# Fitting a minibinder to a Deinococcus LprI-like domain

A phenylalanine sits near the start of a helix in the lysozyme inhibitor LprI-like N-terminal domain-containing protein from Deinococcus, with a tyrosine one turn away and a short strand nearby. A 69-residue minibinder meets this site with three strands, a helix and their loops.

Target sequence: MKGYCSGLLLLALLALSPLQSRAQAQTSCNYPVGTFDQVYCVNKVTLQADTEMNTAYQKLLRKLPVSAQQTLRQTQRAWMAKRDNDCVDGYTVYVNCTHDMTVSRLNFLNDRLRECNAAGCQPSKLR

Starting binder: MENKITFKEKDGKTYAYLSASGDKEVKGYAFNFPKPKDKSNAILALKVLQEKADNGEVEEFEPPEDFKL

All structures and binding outcomes here are computed rather than measured. Each candidate is compared with the parent sequence, meaning the best design so far, and only substitutions that improve on it carry forward.

## The paired strands and a loop

The first candidate makes K4R in the binder's first strand, where lysine rests against target T92 and Y94. Here the substitution keeps predicted binding steady. Arginine touches the same pair, suggesting that either long, positively charged side chain can lie across this surface.

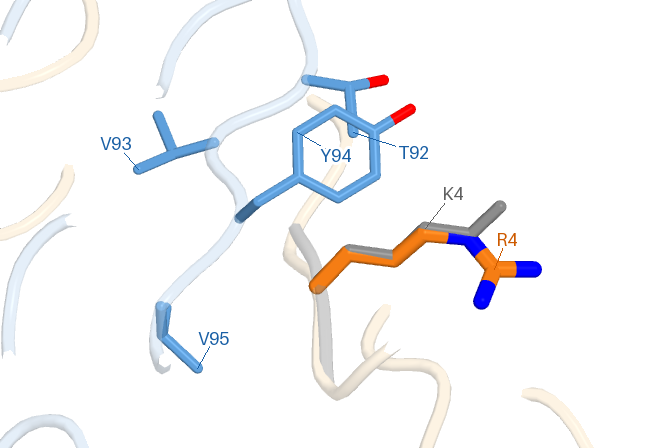
K4R beside target T92, V93, Y94 and V95, with the old side chain gray, the new one orange and target residues blue. Throughout, dashed lines are the polar contacts of just the one model drawn; only those that persist from model to model count as bonds in the text.

S21K replaces a binder loop serine that only grazes target Q38. One would expect this variant to bind about as tightly as the parent sequence. Lysine also just brushes Q38, so its length and charge apparently find little use.

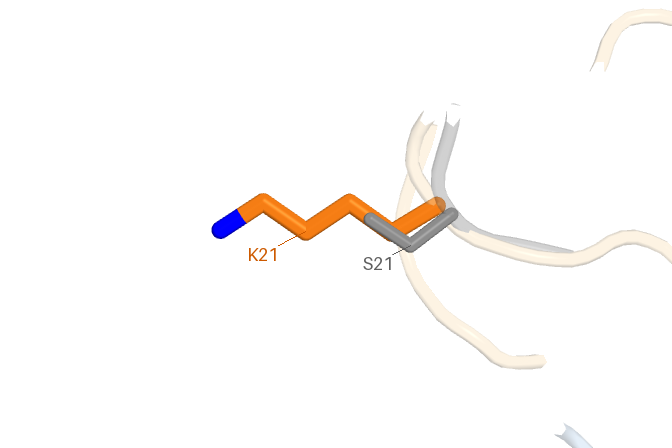
S21K, with no target residue close enough to be drawn.

## Around the target's aromatic pair

A53L changes an alanine in the binder helix that touches target Y40. Against the target, this variant is predicted to perform better than the parent sequence, and it becomes the new parent. Leucine reaches both F36 and Y40 on the target, probably burying ring surface that a methyl group leaves exposed. Elsewhere, binder N3 gains contact with target V39, while binder L18 loses target F36.

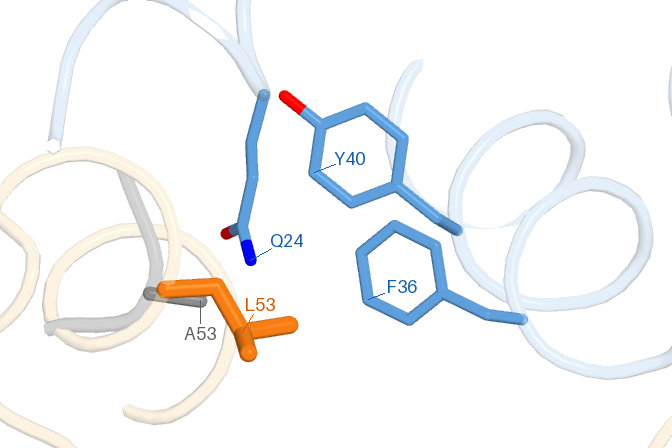
A53L with target Q24, F36 and Y40.

Y29I replaces a tyrosine in the binder's third strand that leans on target F36. Relative to the parent sequence, modelled binding deteriorates. Isoleucine still meets F36, but a compact, branched side chain may cover that ring less well than another aromatic does.

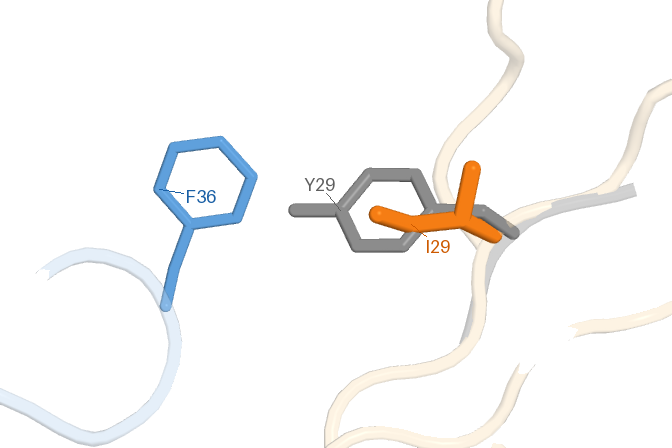
Y29I next to target F36.

## Along the target helix

N3Y alters the binder's first strand, where asparagine touches target V39 and V42 and forms a side-chain hydrogen bond with N96. Swapped into the parent sequence, it leaves predicted binding essentially unaltered.

Tyrosine keeps the backbone bonds to target V95 and N96 and lies against Q38, V39, V42 and N96. The side-chain hydrogen bond disappears, however, as do binder A20's contacts with target T35 and Q38. The gains and losses plausibly cancel.

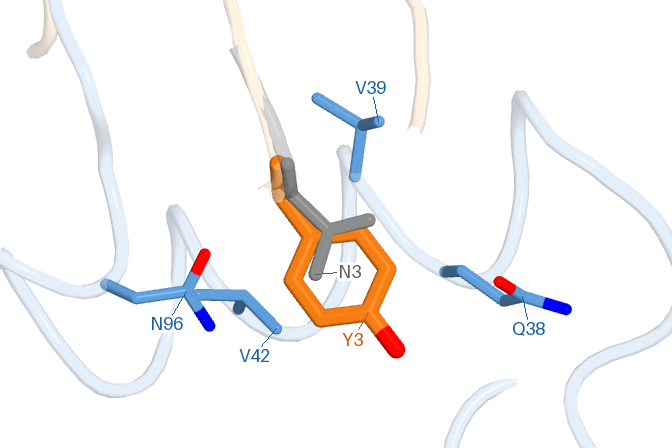
N3Y among target Q38, V39, V42 and N96.

The next candidate combines A20I and K47M. Binder A20, in the second strand, touches target T35 and Q38, while binder K47, in the helix, touches target L47. Here the pair holds computed binding level. Both new residues retain those partners, so the added hydrophobicity seems to bring little, although opposing effects could be hidden within the pair.

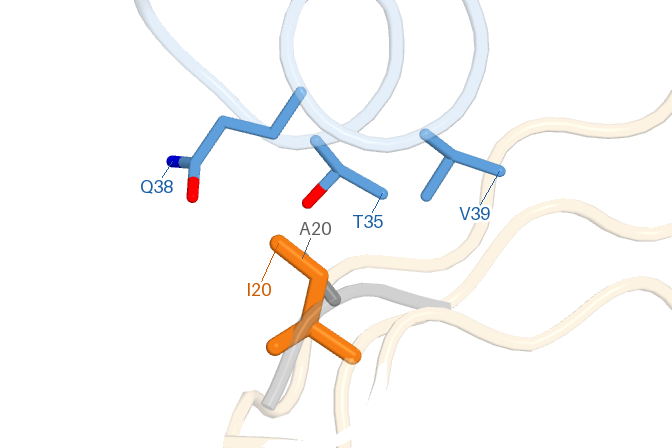
A20I with target T35, Q38 and V39.

L18V shortens a residue in the binder's second strand that sits against target V39. One would expect this variant to bind more weakly than the parent sequence. Valine still touches V39, but with one carbon fewer it probably fills the space less snugly. A hydrogen bond from binder Q50 to target Y40 is also lost.

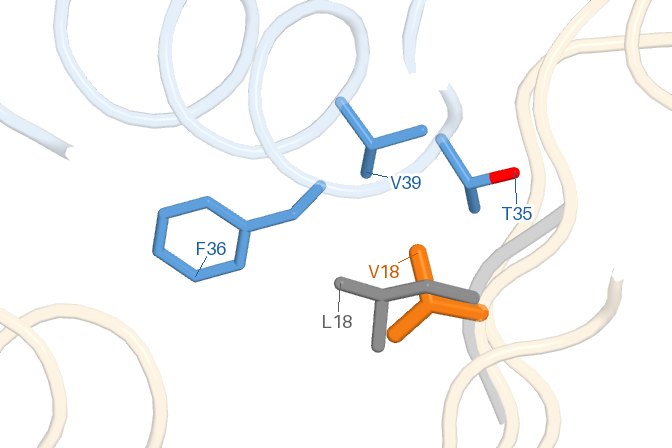
L18V with target T35, F36 and V39.

L53Y returns to the binder leucine that spans target F36 and Y40. This variant is predicted to perform worse against the target than the parent sequence. Tyrosine touches both rings too, so the contacts alone do not explain the drop. Perhaps leucine fits a space that alanine underfills and a rigid ring occupies awkwardly.

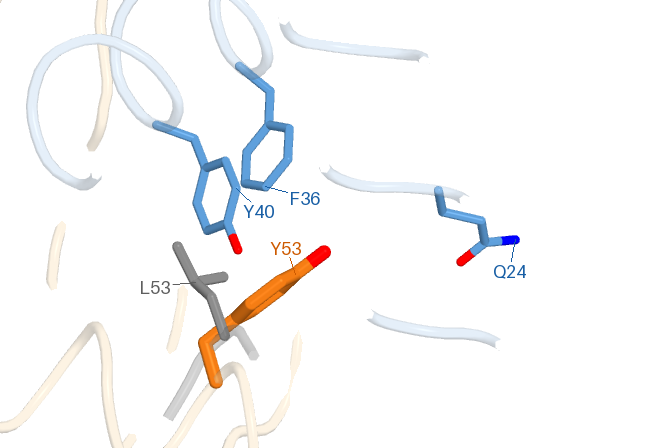
L53Y with target Q24, F36 and Y40.

## The face of the binder's sheet

I5Q and Y29M arrive together. Binder I5 nestles against target V39 and V95 while its backbone pairs with V93, and binder Y29 contacts target F36. Swapped into the parent sequence, the two substitutions severely impair predicted binding.

Glutamine keeps the backbone bond but loses both side-chain contacts, while methionine still reaches target F36. Binder L46 also shifts from target V93 to T46 and L47. Placing a polar amide among valines is a likely cost, but removing the ring at binder position 29 may contribute as well.

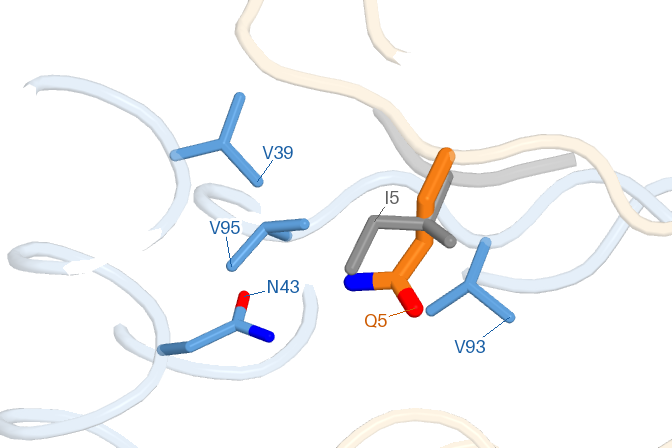
I5Q with target V39, N43, V93 and V95.

A20S adds a hydroxyl to the binder alanine beside target T35 and Q38. Here the substitution raises predicted binding and joins A53L in the parent sequence. Serine touches only T35, binder N3 picks up target Q38, and binder D23 loses a hydrogen bond to target T35. These shifts offer no clear explanation, though a small polar residue may suit these polar neighbors better than alanine or isoleucine.

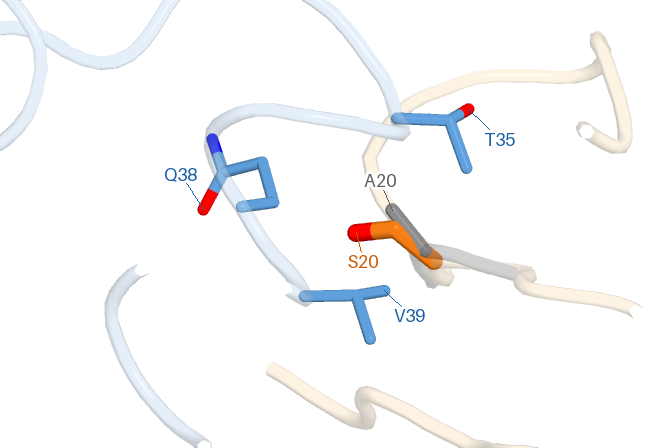
A20S with target T35, Q38 and V39.

Another candidate pairs I5E with L53P, changing the binder isoleucine against target V39 and V95 and the leucine against target F36 and Y40. Relative to the parent sequence, computed binding deteriorates sharply.

The binder cannot be placed reliably, so its new contacts are unknown. Either substitution could be responsible: glutamate would bring a charge into a hydrophobic patch, while proline lacks the backbone amide hydrogen that helps hold a helix together.

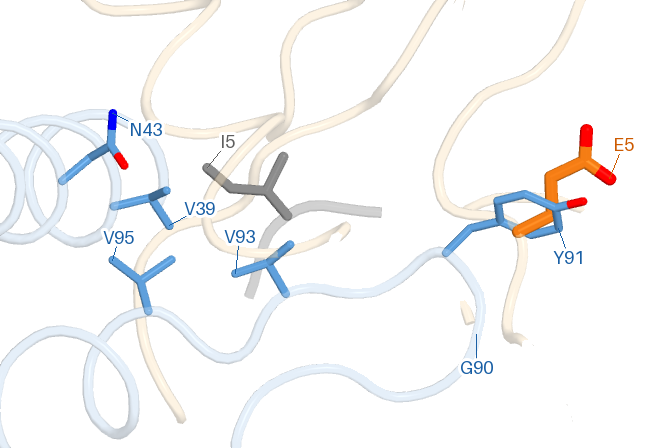
I5E laid onto the earlier design's pose, with target V39, N43, G90, Y91, V93 and V95.

## Around target T35

E25K reverses the charge of a binder loop residue whose backbone forms a hydrogen bond with target T35. One would expect the variant to bind about as tightly as the parent sequence. Lysine preserves that bond, and binder D23 gains one to the backbone of T35. Because position 25 engages through its main chain, its charge probably matters little.

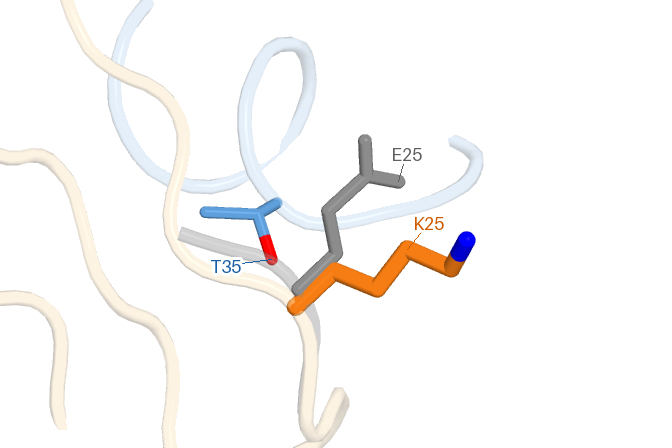
E25K beside target T35.

K27P replaces a lysine in the binder's third strand that lies across target T35 and F36. Against the target, this variant is predicted to perform far worse than the parent sequence. Proline makes no lasting target contact, and the bond from binder E25's backbone to target T35 disappears. The substitution likely both removes useful packing and distorts the strand and its adjoining loop.

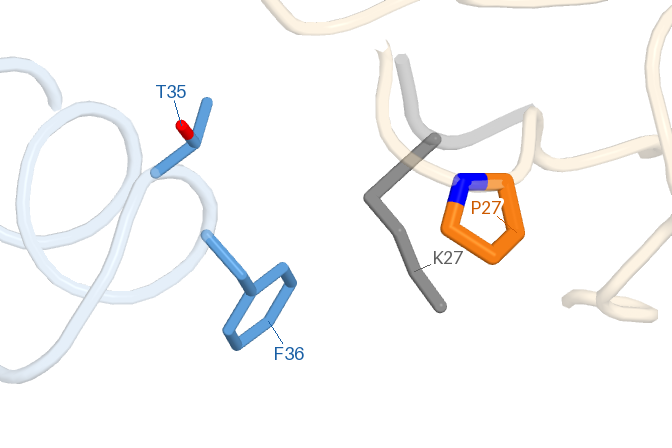
K27P with target T35 and F36.

## The binder helix

L46D is combined with L53Y. Binder L46 touches target V93 and bonds through its backbone to N43, while binder L53 covers target F36 and Y40. Introduced into the parent sequence, the pair impairs modelled binding.

Aspartate forms a hydrogen bond with target N43 but gives up V93, and tyrosine retains both aromatic partners. Since L53Y alone lowers predicted binding in an earlier parent, the decline cannot be assigned specifically to aspartate.

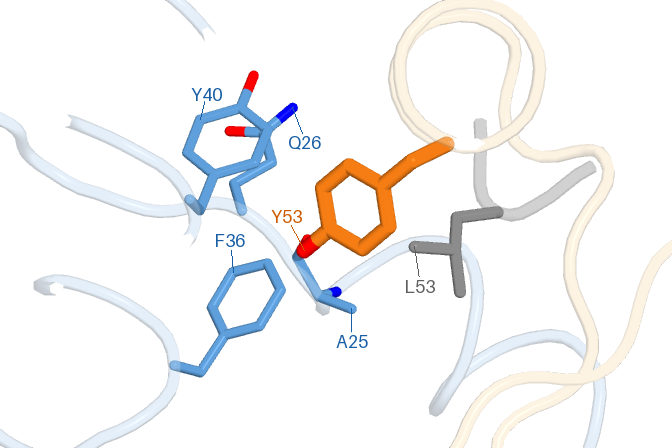
L53Y with target A25, Q26, F36 and Y40.

L46Y changes only the binder leucine that meets target V93 and N43. Relative to the parent sequence, predicted binding declines. Tyrosine reaches widely, touching target N43, L47, V93 and T98. However, binder Q50 loses its hydrogen bond to target Y40, and binder K47 comes close to target R83, another positive charge. The larger ring may win its contacts by unsettling its neighbors.

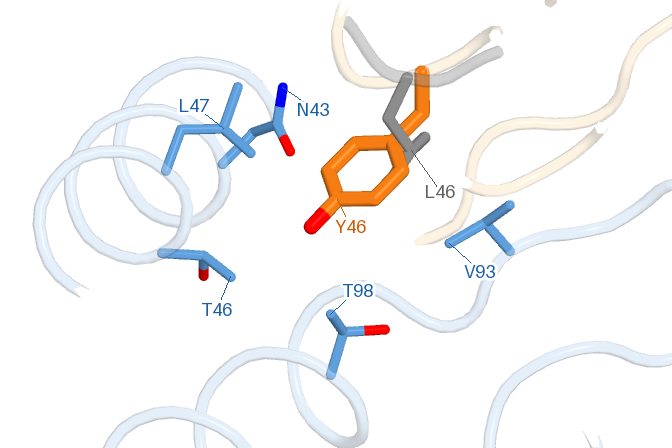
L46Y among target N43, T46, L47, V93 and T98.

## The binder's loops

K37I and F61V change two binder loop residues, neither in steady contact with the target. Here the pair raises computed binding, and both substitutions enter the parent sequence. Isoleucine just skims target Y91, valine makes no lasting contact, and binder S20 loses its contact with target T35. The contacts do not explain the gain, and neither substitution can be credited alone.

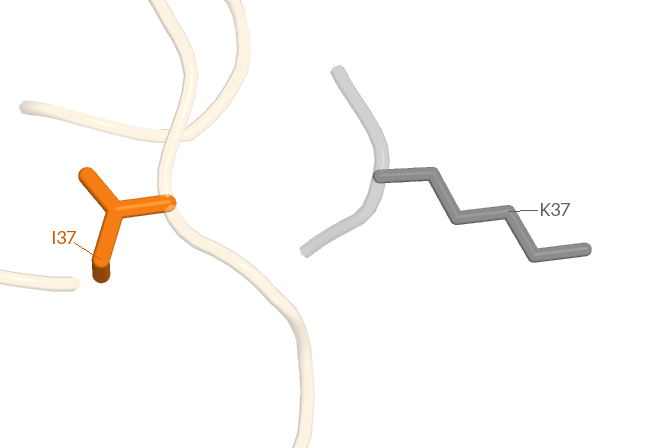
K37I with the old binder laid onto the new pose and no target residue close enough to be drawn.

D23S replaces a binder loop aspartate resting against target G34 and T35. One would expect this variant to bind about as tightly as the parent sequence, so aspartate stays. Serine exchanges that packing for a hydrogen bond to T35, apparently an even trade.

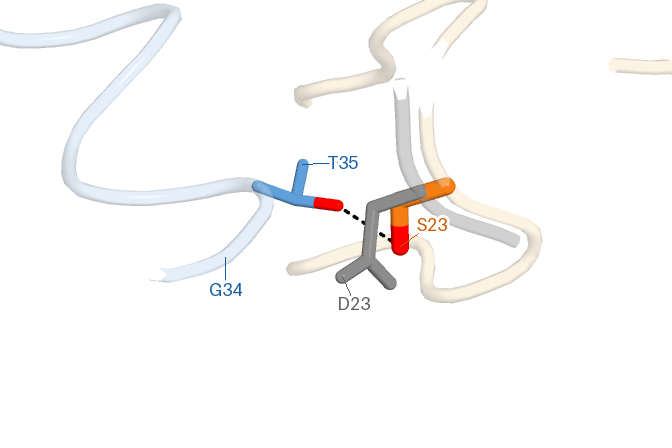
D23S beside target G34 and T35.

## The whole interface

The best design overall carries A20S, K37I, A53L and F61V. It is predicted to bind far better than the starting binder, and its interface is modelled with confidence.

Final binder: MENKITFKEKDGKTYAYLSSSGDKEVKGYAFNFPKPIDKSNAILALKVLQEKLDNGEVEEVEPPEDFKL

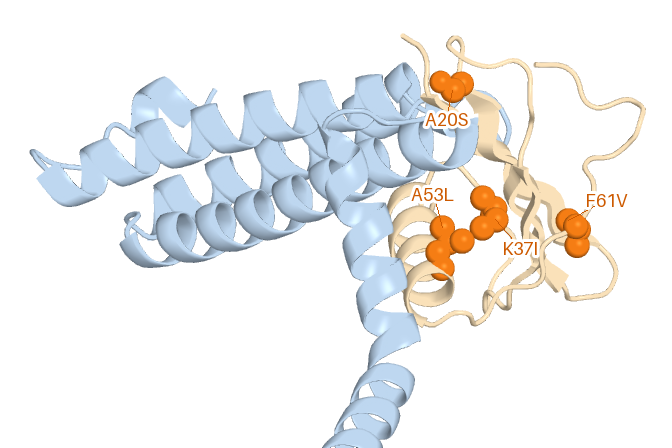
The final complex, with the target pale blue, the binder pale orange and side chains that differ from the start shown as orange spheres.

The predictions favor a binder that pairs with the target's strand while covering the neighboring helix. The backbones of binder N3, I5 and F7 bond to target V95, V93 and Y91, respectively. Beside that seam, aliphatic side chains appear best suited: isoleucine at binder position 5 against target V39 and V95, leucine at 18 against F36 and V39, and leucine at 46 against V93. The case for position 5 rests on paired substitutions.

Around target F36 and Y40, the predictions favor leucine over alanine or tyrosine at binder position 53, tyrosine over isoleucine at 29, and lysine over proline at 27. They also prefer a small polar serine at 20, which bonds to target Q38 in the final model. Binder Q50 and D54 bond to target Y40, and binder K47 forms a salt bridge with target D50, though no candidate isolates these interactions. Isoleucine at binder position 37 and valine at 61 are favored as a pair, while positions 3, 4, 21, 23 and 25 tolerate the alternatives tried.

The predictions argue against shortening binder L18, placing tyrosine at 46 or 53, or putting proline at 27. With less certainty about the individual causes, they also discourage proline at 53 and polar or charged side chains at position 5, where the binder faces the target's valines.